# A helical minibinder against an efflux pump membrane fusion protein

The target is an RND efflux pump membrane fusion protein from Metallibacterium that contains a barrel-sandwich domain. The sequence may cover only part of the protein.

Target sequence: MKWFVLFLPMLLLAPRLAQAAPAAPSVLVQTVPATLRDLDERLTVYGKVEPDPERLRAVTTLSSGEVRKLYVGLGQRVTPGQPLLELATAPQARMAWTQAQGRVASARIQLQQTQNLFGEQLATRADLASARQALGSAEAALAALHAQGAQHATQVLRASAAAVVTQLDVAPGALVQPGQPLLLLGAQGHVWVRFGVEPEDAARVAPGMPVTLTPVFGGAPLDARVAQVHAVINPTTHLLDAVVRLDGARAAAQIPGAWMRGVIRLRATRALAVPRSAVLDDARGHYVFVIERGHARRVAVNAGLEQGGWIAVQGALVPGAQVVSAGNYELHDGMAVRIAAAPAR

Starting 90-residue minibinder: MRFFRSRSDEARWYRIMVKMFKMFEDLERYVDRHGIDDEDEITSMVKEKVKEMFKNNPEFREVFKDADEEEVKEFWVDLFFRRYRRRRRR

In silico complex, binder last:
Amino acid sequence: MKWFVLFLPMLLLAPRLAQAAPAAPSVLVQTVPATLRDLDERLTVYGKVEPDPERLRAVTTLSSGEVRKLYVGLGQRVTPGQPLLELATAPQARMAWTQAQGRVASARIQLQQTQNLFGEQLATRADLASARQALGSAEAALAALHAQGAQHATQVLRASAAAVVTQLDVAPGALVQPGQPLLLLGAQGHVWVRFGVEPEDAARVAPGMPVTLTPVFGGAPLDARVAQVHAVINPTTHLLDAVVRLDGARAAAQIPGAWMRGVIRLRATRALAVPRSAVLDDARGHYVFVIERGHARRVAVNAGLEQGGWIAVQGALVPGAQVVSAGNYELHDGMAVRIAAAPAR
Amino acid sequence: MRFFRSRSDEARWYRIMVKMFKMFEDLERYVDRHGIDDEDEITSMVKEKVKEMFKNNPEFREVFKDADEEEVKEFWVDLFFRRYRRRRRR
Repeated sequence: MKWFVLFLPMLLLAPRLAQAAPAAPSVLVQTVPATLRDLDERLTVYGKVEPDPERLRAVTTLSSGEVRKLYVGLGQRVTPGQPLLELATAPQARMAWTQAQGRVASARIQLQQTQNLFGEQLATRADLASARQALGSAEAALAALHAQGAQHATQVLRASAAAVVTQLDVAPGALVQPGQPLLLLGAQGHVWVRFGVEPEDAARVAPGMPVTLTPVFGGAPLDARVAQVHAVINPTTHLLDAVVRLDGARAAAQIPGAWMRGVIRLRATRALAVPRSAVLDDARGHYVFVIERGHARRVAVNAGLEQGGWIAVQGALVPGAQVVSAGNYELHDGMAVRIAAAPAR
Repeated sequence: MRFFRSRSDEARWYRIMVKMFKMFEDLERYVDRHGIDDEDEITSMVKEKVKEMFKNNPEFREVFKDADEEEVKEFWVDLFFRRYRRRRRR
């Protein structure tokens, strides 16, 4: 006789016991651990390339005169020996030169005549001494006028070195006096970058700080250091001047008047950081989601320095906490989560 | 159009340039963060910032007092893209 097995009641009960469902849906997320990082605080400033004011030289005149011709204009490059301007010597200085020449000629004739008479015993030693003194005085007066250039109807003032005309104080027809600045030359190969720092940032900038310079309108970046920080707010711009000096080939690559972006590297700090995508914002401020026991917990944070896709955060977080970096927009506090395999980023 | 400056205007110009370059930096970051690559949309954003400067900044109004506002907007748009295109090529 064949046996029969009745398994039907037990099979139905076993599948139903295995189907207990969770009470809430889960959200698929990606996580990244909160990490202590060395973040360097950076300050972006903007400034202008200027001729180095410590390398400015005034071109002056030794004599009174009139500007007859300008050979150069503002912003023009000049080479050694290049004509800058022509002065006409003042008519009074030219007359004084002619008179001084005549007085020397007259005193020489008088001395020769007195020497002849002295040899004939018709003049005294006092007469001879007086004639020598008169010649010496006339020669000294002529030499002084010669040193002023009064012998020339015109004078051409020339550059002594390679430079740029940074200031032009005279025009053709201008009357000028000895020692008066006529123009300023800035030495080639010496420039300043003058950065304007907002007053609220002024205390954070100090000499010696590293700065990366980038021409605003194109060019290779270069590394330098803050040379000086002025102690007072510039009364004209209402900004604090922070100066970077450039010399040599680095200066030669820069055109005065060009604008520079500077990134000053302030003091580095070690801070707990999370990816930028992990930080959310609502009416209560910044927050992140931390995974605890398969559930998302909302953690309020203060967001700080951002560098390289990472944001410094302060809050109830510890290093190694798993922070939601993707899928976090779908979360509310306490929601169940499933953690996806980390994709390549 | 020319934006020539007297000596008294040079300091206002310097301060305006510093402010506008900072605004450009913020806008470039915003554009890059949100993946905006439509230059017409970016142009509108620059023009809106220039409009805000005219509204809110007396020094900006003084520097551009003799200039047509649309020419000023186009000037700043040109400056923005001269910098922005070079930066993106790096």

The site on the target is a set of strands bordered by loops. The strands carry the aromatic Y46 and W259, the glycines G47 and G196, and the basic K48, R194 and R261. The loops add E198, V216, F217 and the stretch from T236 to L239. The binder lays helix 1 across this surface, while helix 4 meets the target around F217. All structures and binding outcomes described here come from a model's assessment of each interface, and none is measured.

## 1. Y14F

In the starting design, binder Y14 lies on helix 1 among target K48, R194, G196, T237, L239 and W259, hydrogen bonding to the backbone of R194 and G196. Y14F removes its hydroxyl.

Computed binding goes up, and this variant becomes the working design. F14 keeps the same neighbors and adds target G47. Elsewhere, binder E10 gains a salt bridge to target K48, and helix 4 loses some packing. The pocket may suit a plain ring because the hydrogen bonds do not repay the cost of burying a hydroxyl.

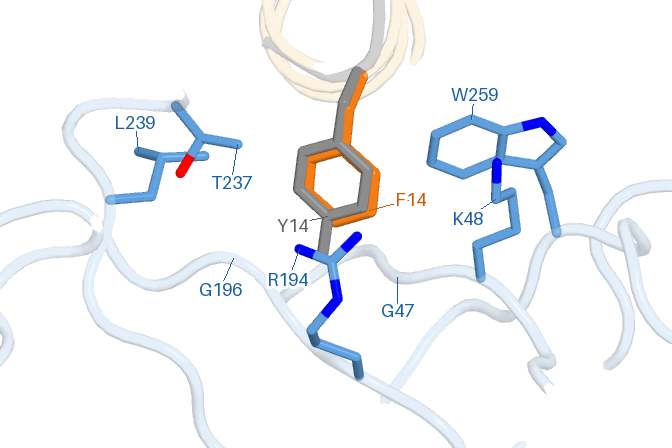
Y14F, with the old side chain gray, the new one orange and target residues, including G47, R194, G196 and W259, blue. The close-ups each come from a single predicted structure, whose polar contacts are dashed; the text follows the consensus of the predictions, so the two can differ.

## 2. R15Y/K22Y/K49R

On helix 1, binder R15 hydrogen bonds to the backbone of target T237 and H238, while K22 touches target Y46 and pairs with E198. Both become tyrosine. K49R alters a helix 2 position with no lasting target contact.

Predicted affinity is higher, and all three changes are carried forward. Y15 rests against target T237 and L239, and Y22 lies against T44 and Y46, bonding to the T44 backbone. Binder K19 takes over the salt bridge to E198, while R49 stays out of the interface. The added aromatic packing is a likely cause, although no change is tested alone.

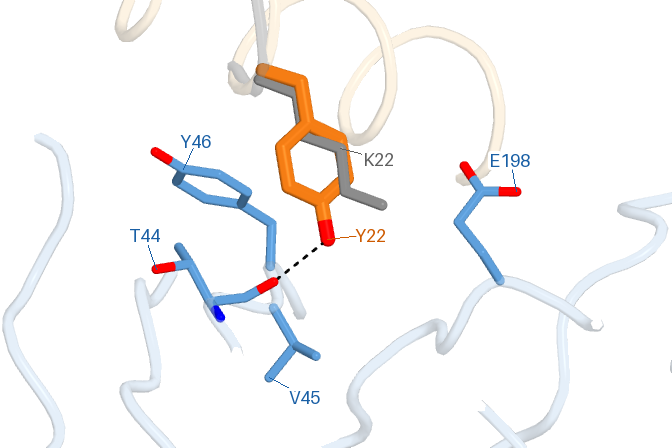
K22Y beside target T44, V45, Y46 and E198.

## 3. F14W

Binder F14 sits over target G47 and G196, surrounded by K48, R194, L239 and W259. F14W enlarges the ring.

Computed binding goes down sharply, so F14 stays. The tryptophan reaches target F195 and T237 but loses G47, and binder Y22 no longer packs against target T44. The indole may be too bulky to settle in the same way, shifting the helix.

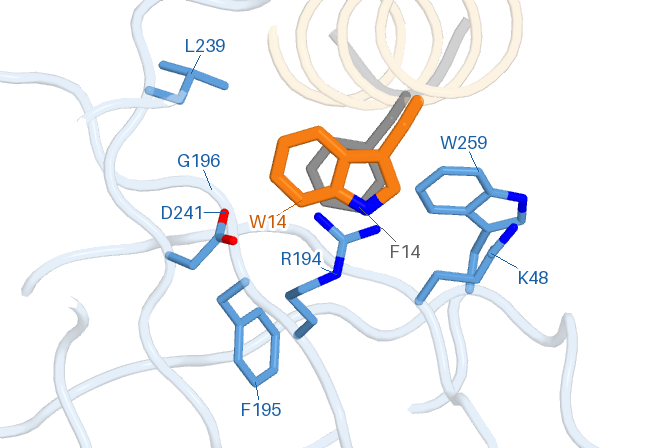
F14W among target K48, R194, F195, G196, L239 and W259.

## 4. F21L

Binder F21, on helix 1, touches a hydrophobic cluster of target Y46, V216, F217 and W259. F21L substitutes a smaller, aliphatic side chain.

Predicted affinity is essentially unchanged, and the working design keeps F21. Leucine loses F217 but holds the rest of the cluster, suggesting that hydrophobic bulk matters more here than aromaticity.

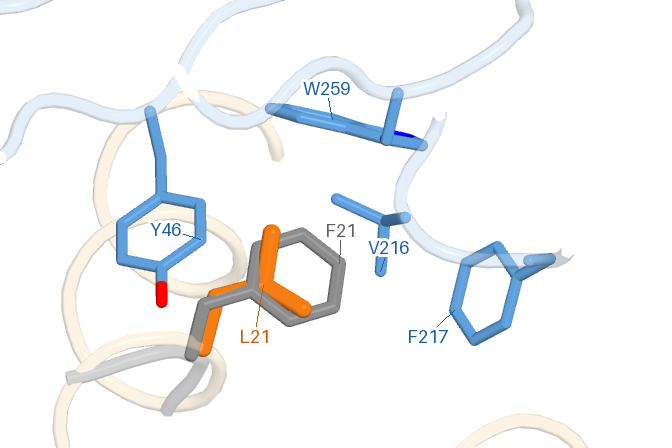
F21L with target Y46, V216, F217 and W259.

## 5. E25W

Further along helix 1, binder E25 hydrogen bonds to target Y46 and forms a salt bridge with R261. E25W replaces the acid with a large aromatic group.

The variant has lower predicted affinity and is set aside. W25 leans on R261 but makes neither polar interaction, and this packing appears to be poor compensation.

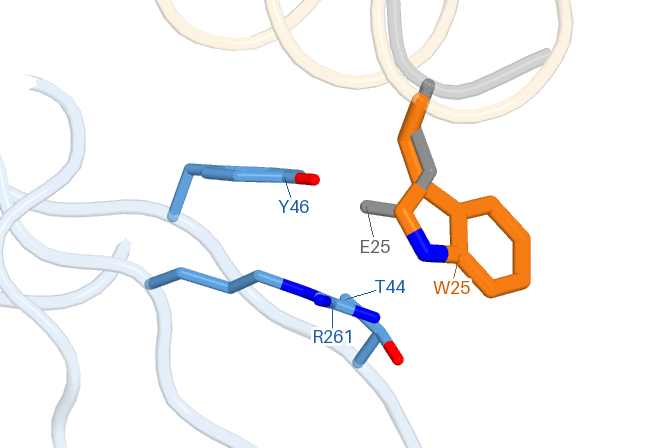
E25W near target T44, Y46 and R261.

## 6. A11G/F14M/V18W

These changes run along one face of helix 1. Binder A11 touches target T236, F14 fills the pocket over G47 and G196, and V18 contacts Y46 and L239.

Computed binding drops steeply, leaving the working design as it is. The model cannot place this binder reliably, so no contacts explain the result. Glycine could weaken the helix, methionine lacks a flat ring, and tryptophan could crowd the space of a valine, but their effects cannot be separated.

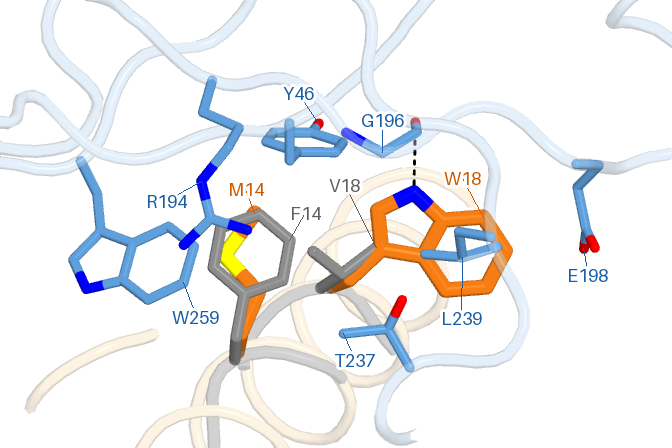
F14M/V18W with target residues including Y46, G196, L239 and W259.

## 7. R12Q/Y22R/L79I

Binder R12 only grazes target T236, whereas Y22 lies against T44 and Y46 and bonds to the T44 backbone. On helix 4, binder L79 touches target F217.

With all three changed, computed binding holds about level, and none is retained. Q12 has no persistent contact, and I79 still meets F217. R22 gives up T44 but keeps Y46 and forms salt bridges with target E198 and D201, plausibly an even exchange.

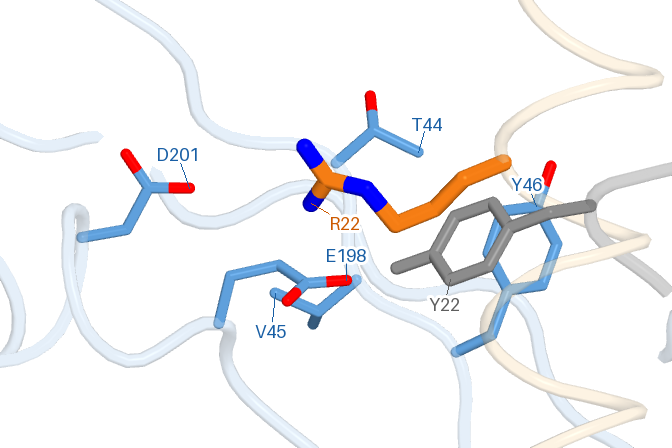
Y22R with target T44, Y46, E198 and D201.

## 8. Y22T

Y22T places a short, branched side chain where the binder's tyrosine spans target T44 and Y46.

Predicted affinity is lower, so Y22 remains. Threonine loses T44 and scarcely reaches Y46. Together with the arginine variant, this suggests that position 22 needs enough length to lie along Y46 and reach a polar partner.

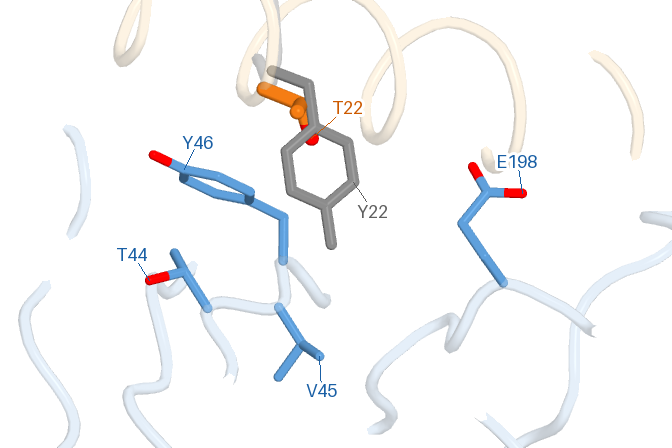
Y22T beside target T44, V45, Y46 and E198.

## 9. K19H/E25L/R86Y

Three charged binder residues change together. K19 pairs with target E198, E25 engages Y46 and R261, and R86 on helix 4 hydrogen bonds to the backbone of F217.

Predicted affinity is much lower, and the changes are dropped. The binder's placement is too uncertain to assign contacts. Losing several polar links at once is a plausible cause, though the share of each is unknown.

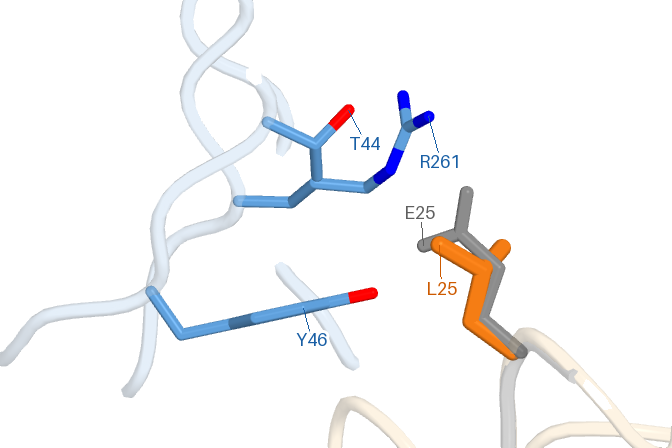
E25L near target T44, Y46 and R261, with the variant laid onto the earlier design's pose.

## 10. A11P/V18I/E25D

Binder A11 touches target T236, V18 contacts Y46 and L239, and E25 bonds to Y46 and R261. The changes introduce a proline early in helix 1, a slightly larger branched residue and a shorter acid.

Computed binding goes up, making this the working design. P11 keeps T236, and I18 touches Y46 but not L239. D25 loses the salt bridge, yet both bonds to Y46 and packs against it. Binder R83 also no longer sits close to the like-charged target R261.

A closer fit around Y46 or reduced repulsion may contribute, but no single change can be credited. The salt bridge from position 25 appears dispensable here, so the cost of E25W may lie more in its bulk or the lost hydrogen bond.

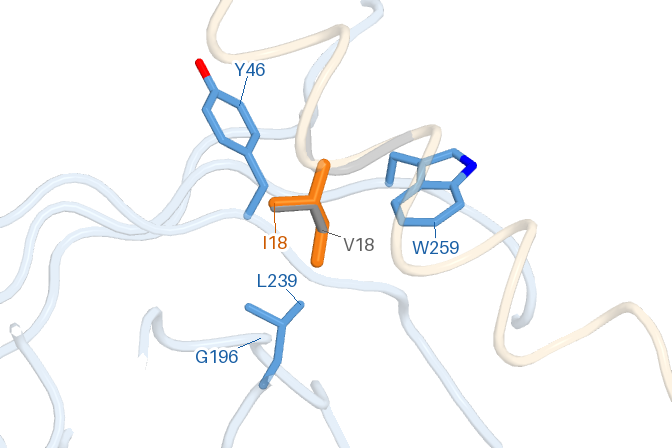
V18I with target Y46, G196, L239 and W259.

## 11. I18D/D25K/R86L

Binder I18 and D25 both contact target Y46, while R86 lies against F217 and G218 and bonds to the F217 backbone. The changes add a charge at position 18, reverse one at 25 and remove one at 86.

A large fall in computed binding follows, and the working design stands. No dependable arrangement of the complex emerges. On chemical grounds, aspartate would be costly to bury, lysine could repel target R261, and a leucine side chain cannot make the backbone hydrogen bond. Any of these may contribute.

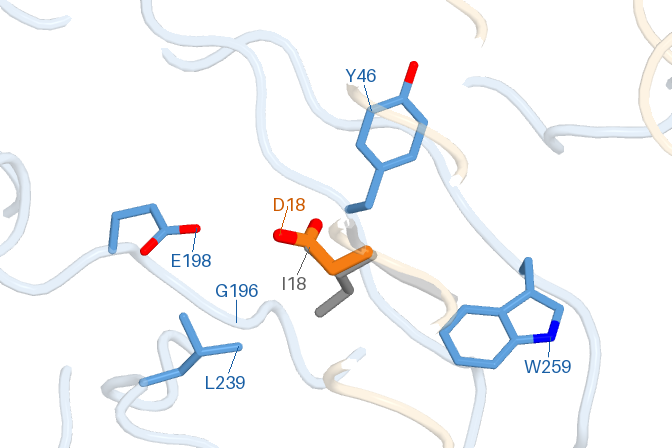
I18D near target Y46, E198, L239 and W259, with the variant laid onto the earlier design's pose.

## 12. F4L/W76V/R82K

Binder F4, in a loop, and W76, on helix 4, make no sustained contact with the target. R82, also on helix 4, rests against target F217.

Predicted affinity is about the same, and the variant is not adopted. L4 and V76 remain outside the interface, and K82 still touches F217, which probably explains the small effect.

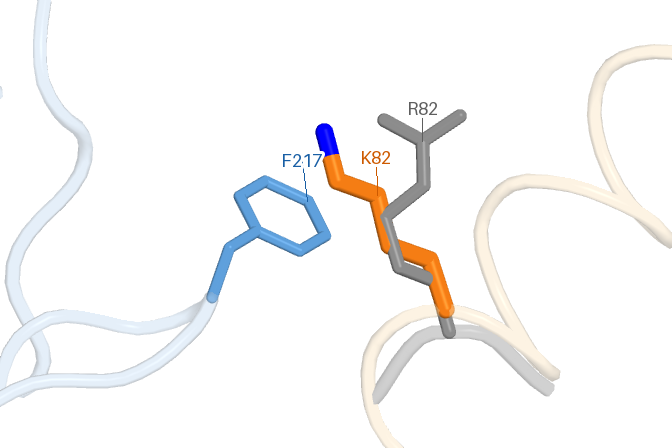
R82K beside target F217.

## 13. F14L/Y15N/R86A

Each of these changes shrinks an interface residue. Binder F14 occupies the pocket over target G47 and G196, Y15 covers T237 and L239, and R86 holds the loop at F217 and G218.

Computed binding goes down markedly, and none of the changes is kept. L14 touches target K48, T237 and W259 but misses both glycines, R194 and L239. N15 bonds to the T237 backbone but loses L239, and A86 touches F217 without a hydrogen bond. The salt bridges from binder E10 and K19 also disappear. An underfilled pocket is a likely factor, though the losses extend across the interface.

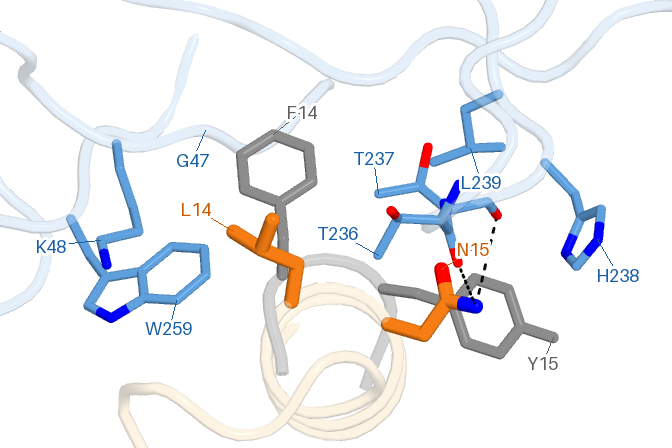
F14L/Y15N with target residues including G47, K48, T237, L239 and W259.

## 14. R82K

Binder R82, which lies against target F217, now changes to lysine on its own.

Computed binding shows no clear shift, and R82 is retained. K82 makes the same contact, as it does in variant 12, so either long basic side chain seems adequate.

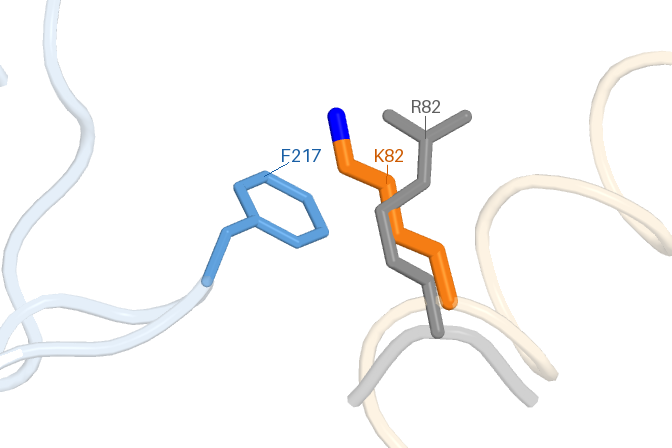
The single change R82K with target F217.

## What the predictions favor

The best design is variant 10, which carries Y14F, R15Y/K22Y/K49R and A11P/V18I/E25D. Its predicted affinity is much higher than that of the starting design, and its interface is modelled with confidence.

Final sequence: MRFFRSRSDEPRWFYIMIKMFYMFDDLERYVDRHGIDDEDEITSMVKERVKEMFKNNPEFREVFKDADEEEVKEFWVDLFFRRYRRRRRR

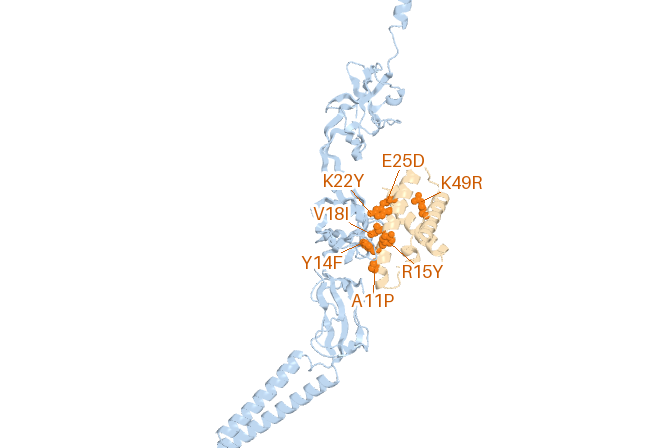
The final complex, with the target pale blue, the binder pale orange and side chains that differ from the start as orange spheres.

The predictions favor a helix with a largely hydrophobic face laid across target Y46, L239 and W259. The clearest preference is for phenylalanine at binder position 14, over target G47 and G196. It outperforms tyrosine and tryptophan in single changes, and combinations containing methionine or leucine there fare poorly. Position 18 suits valine or isoleucine, and position 21 accepts phenylalanine or leucine. Position 22 favors a long side chain with a polar tip, such as tyrosine or apparently arginine. Y15 and P11 belong to favorable combinations, although their separate contributions are unknown.

Around this core, the favored designs keep an acid at binder position 25 bonded to target Y46, and pair binder E10 and K19 with target K48 and E198, respectively. On helix 4, positions 79 and 82 tolerate conservative changes against target F217, while R86 bonds to its backbone. Every variant lacking R86 has much lower predicted affinity, but each also alters helix 1.

The predictions argue against tryptophan at binder position 14 or 25 and against a short residue such as threonine at 22. With less certainty, they also discourage a very bulky or charged residue at 18, a positive charge at 25 and the removal of several polar contacts at once.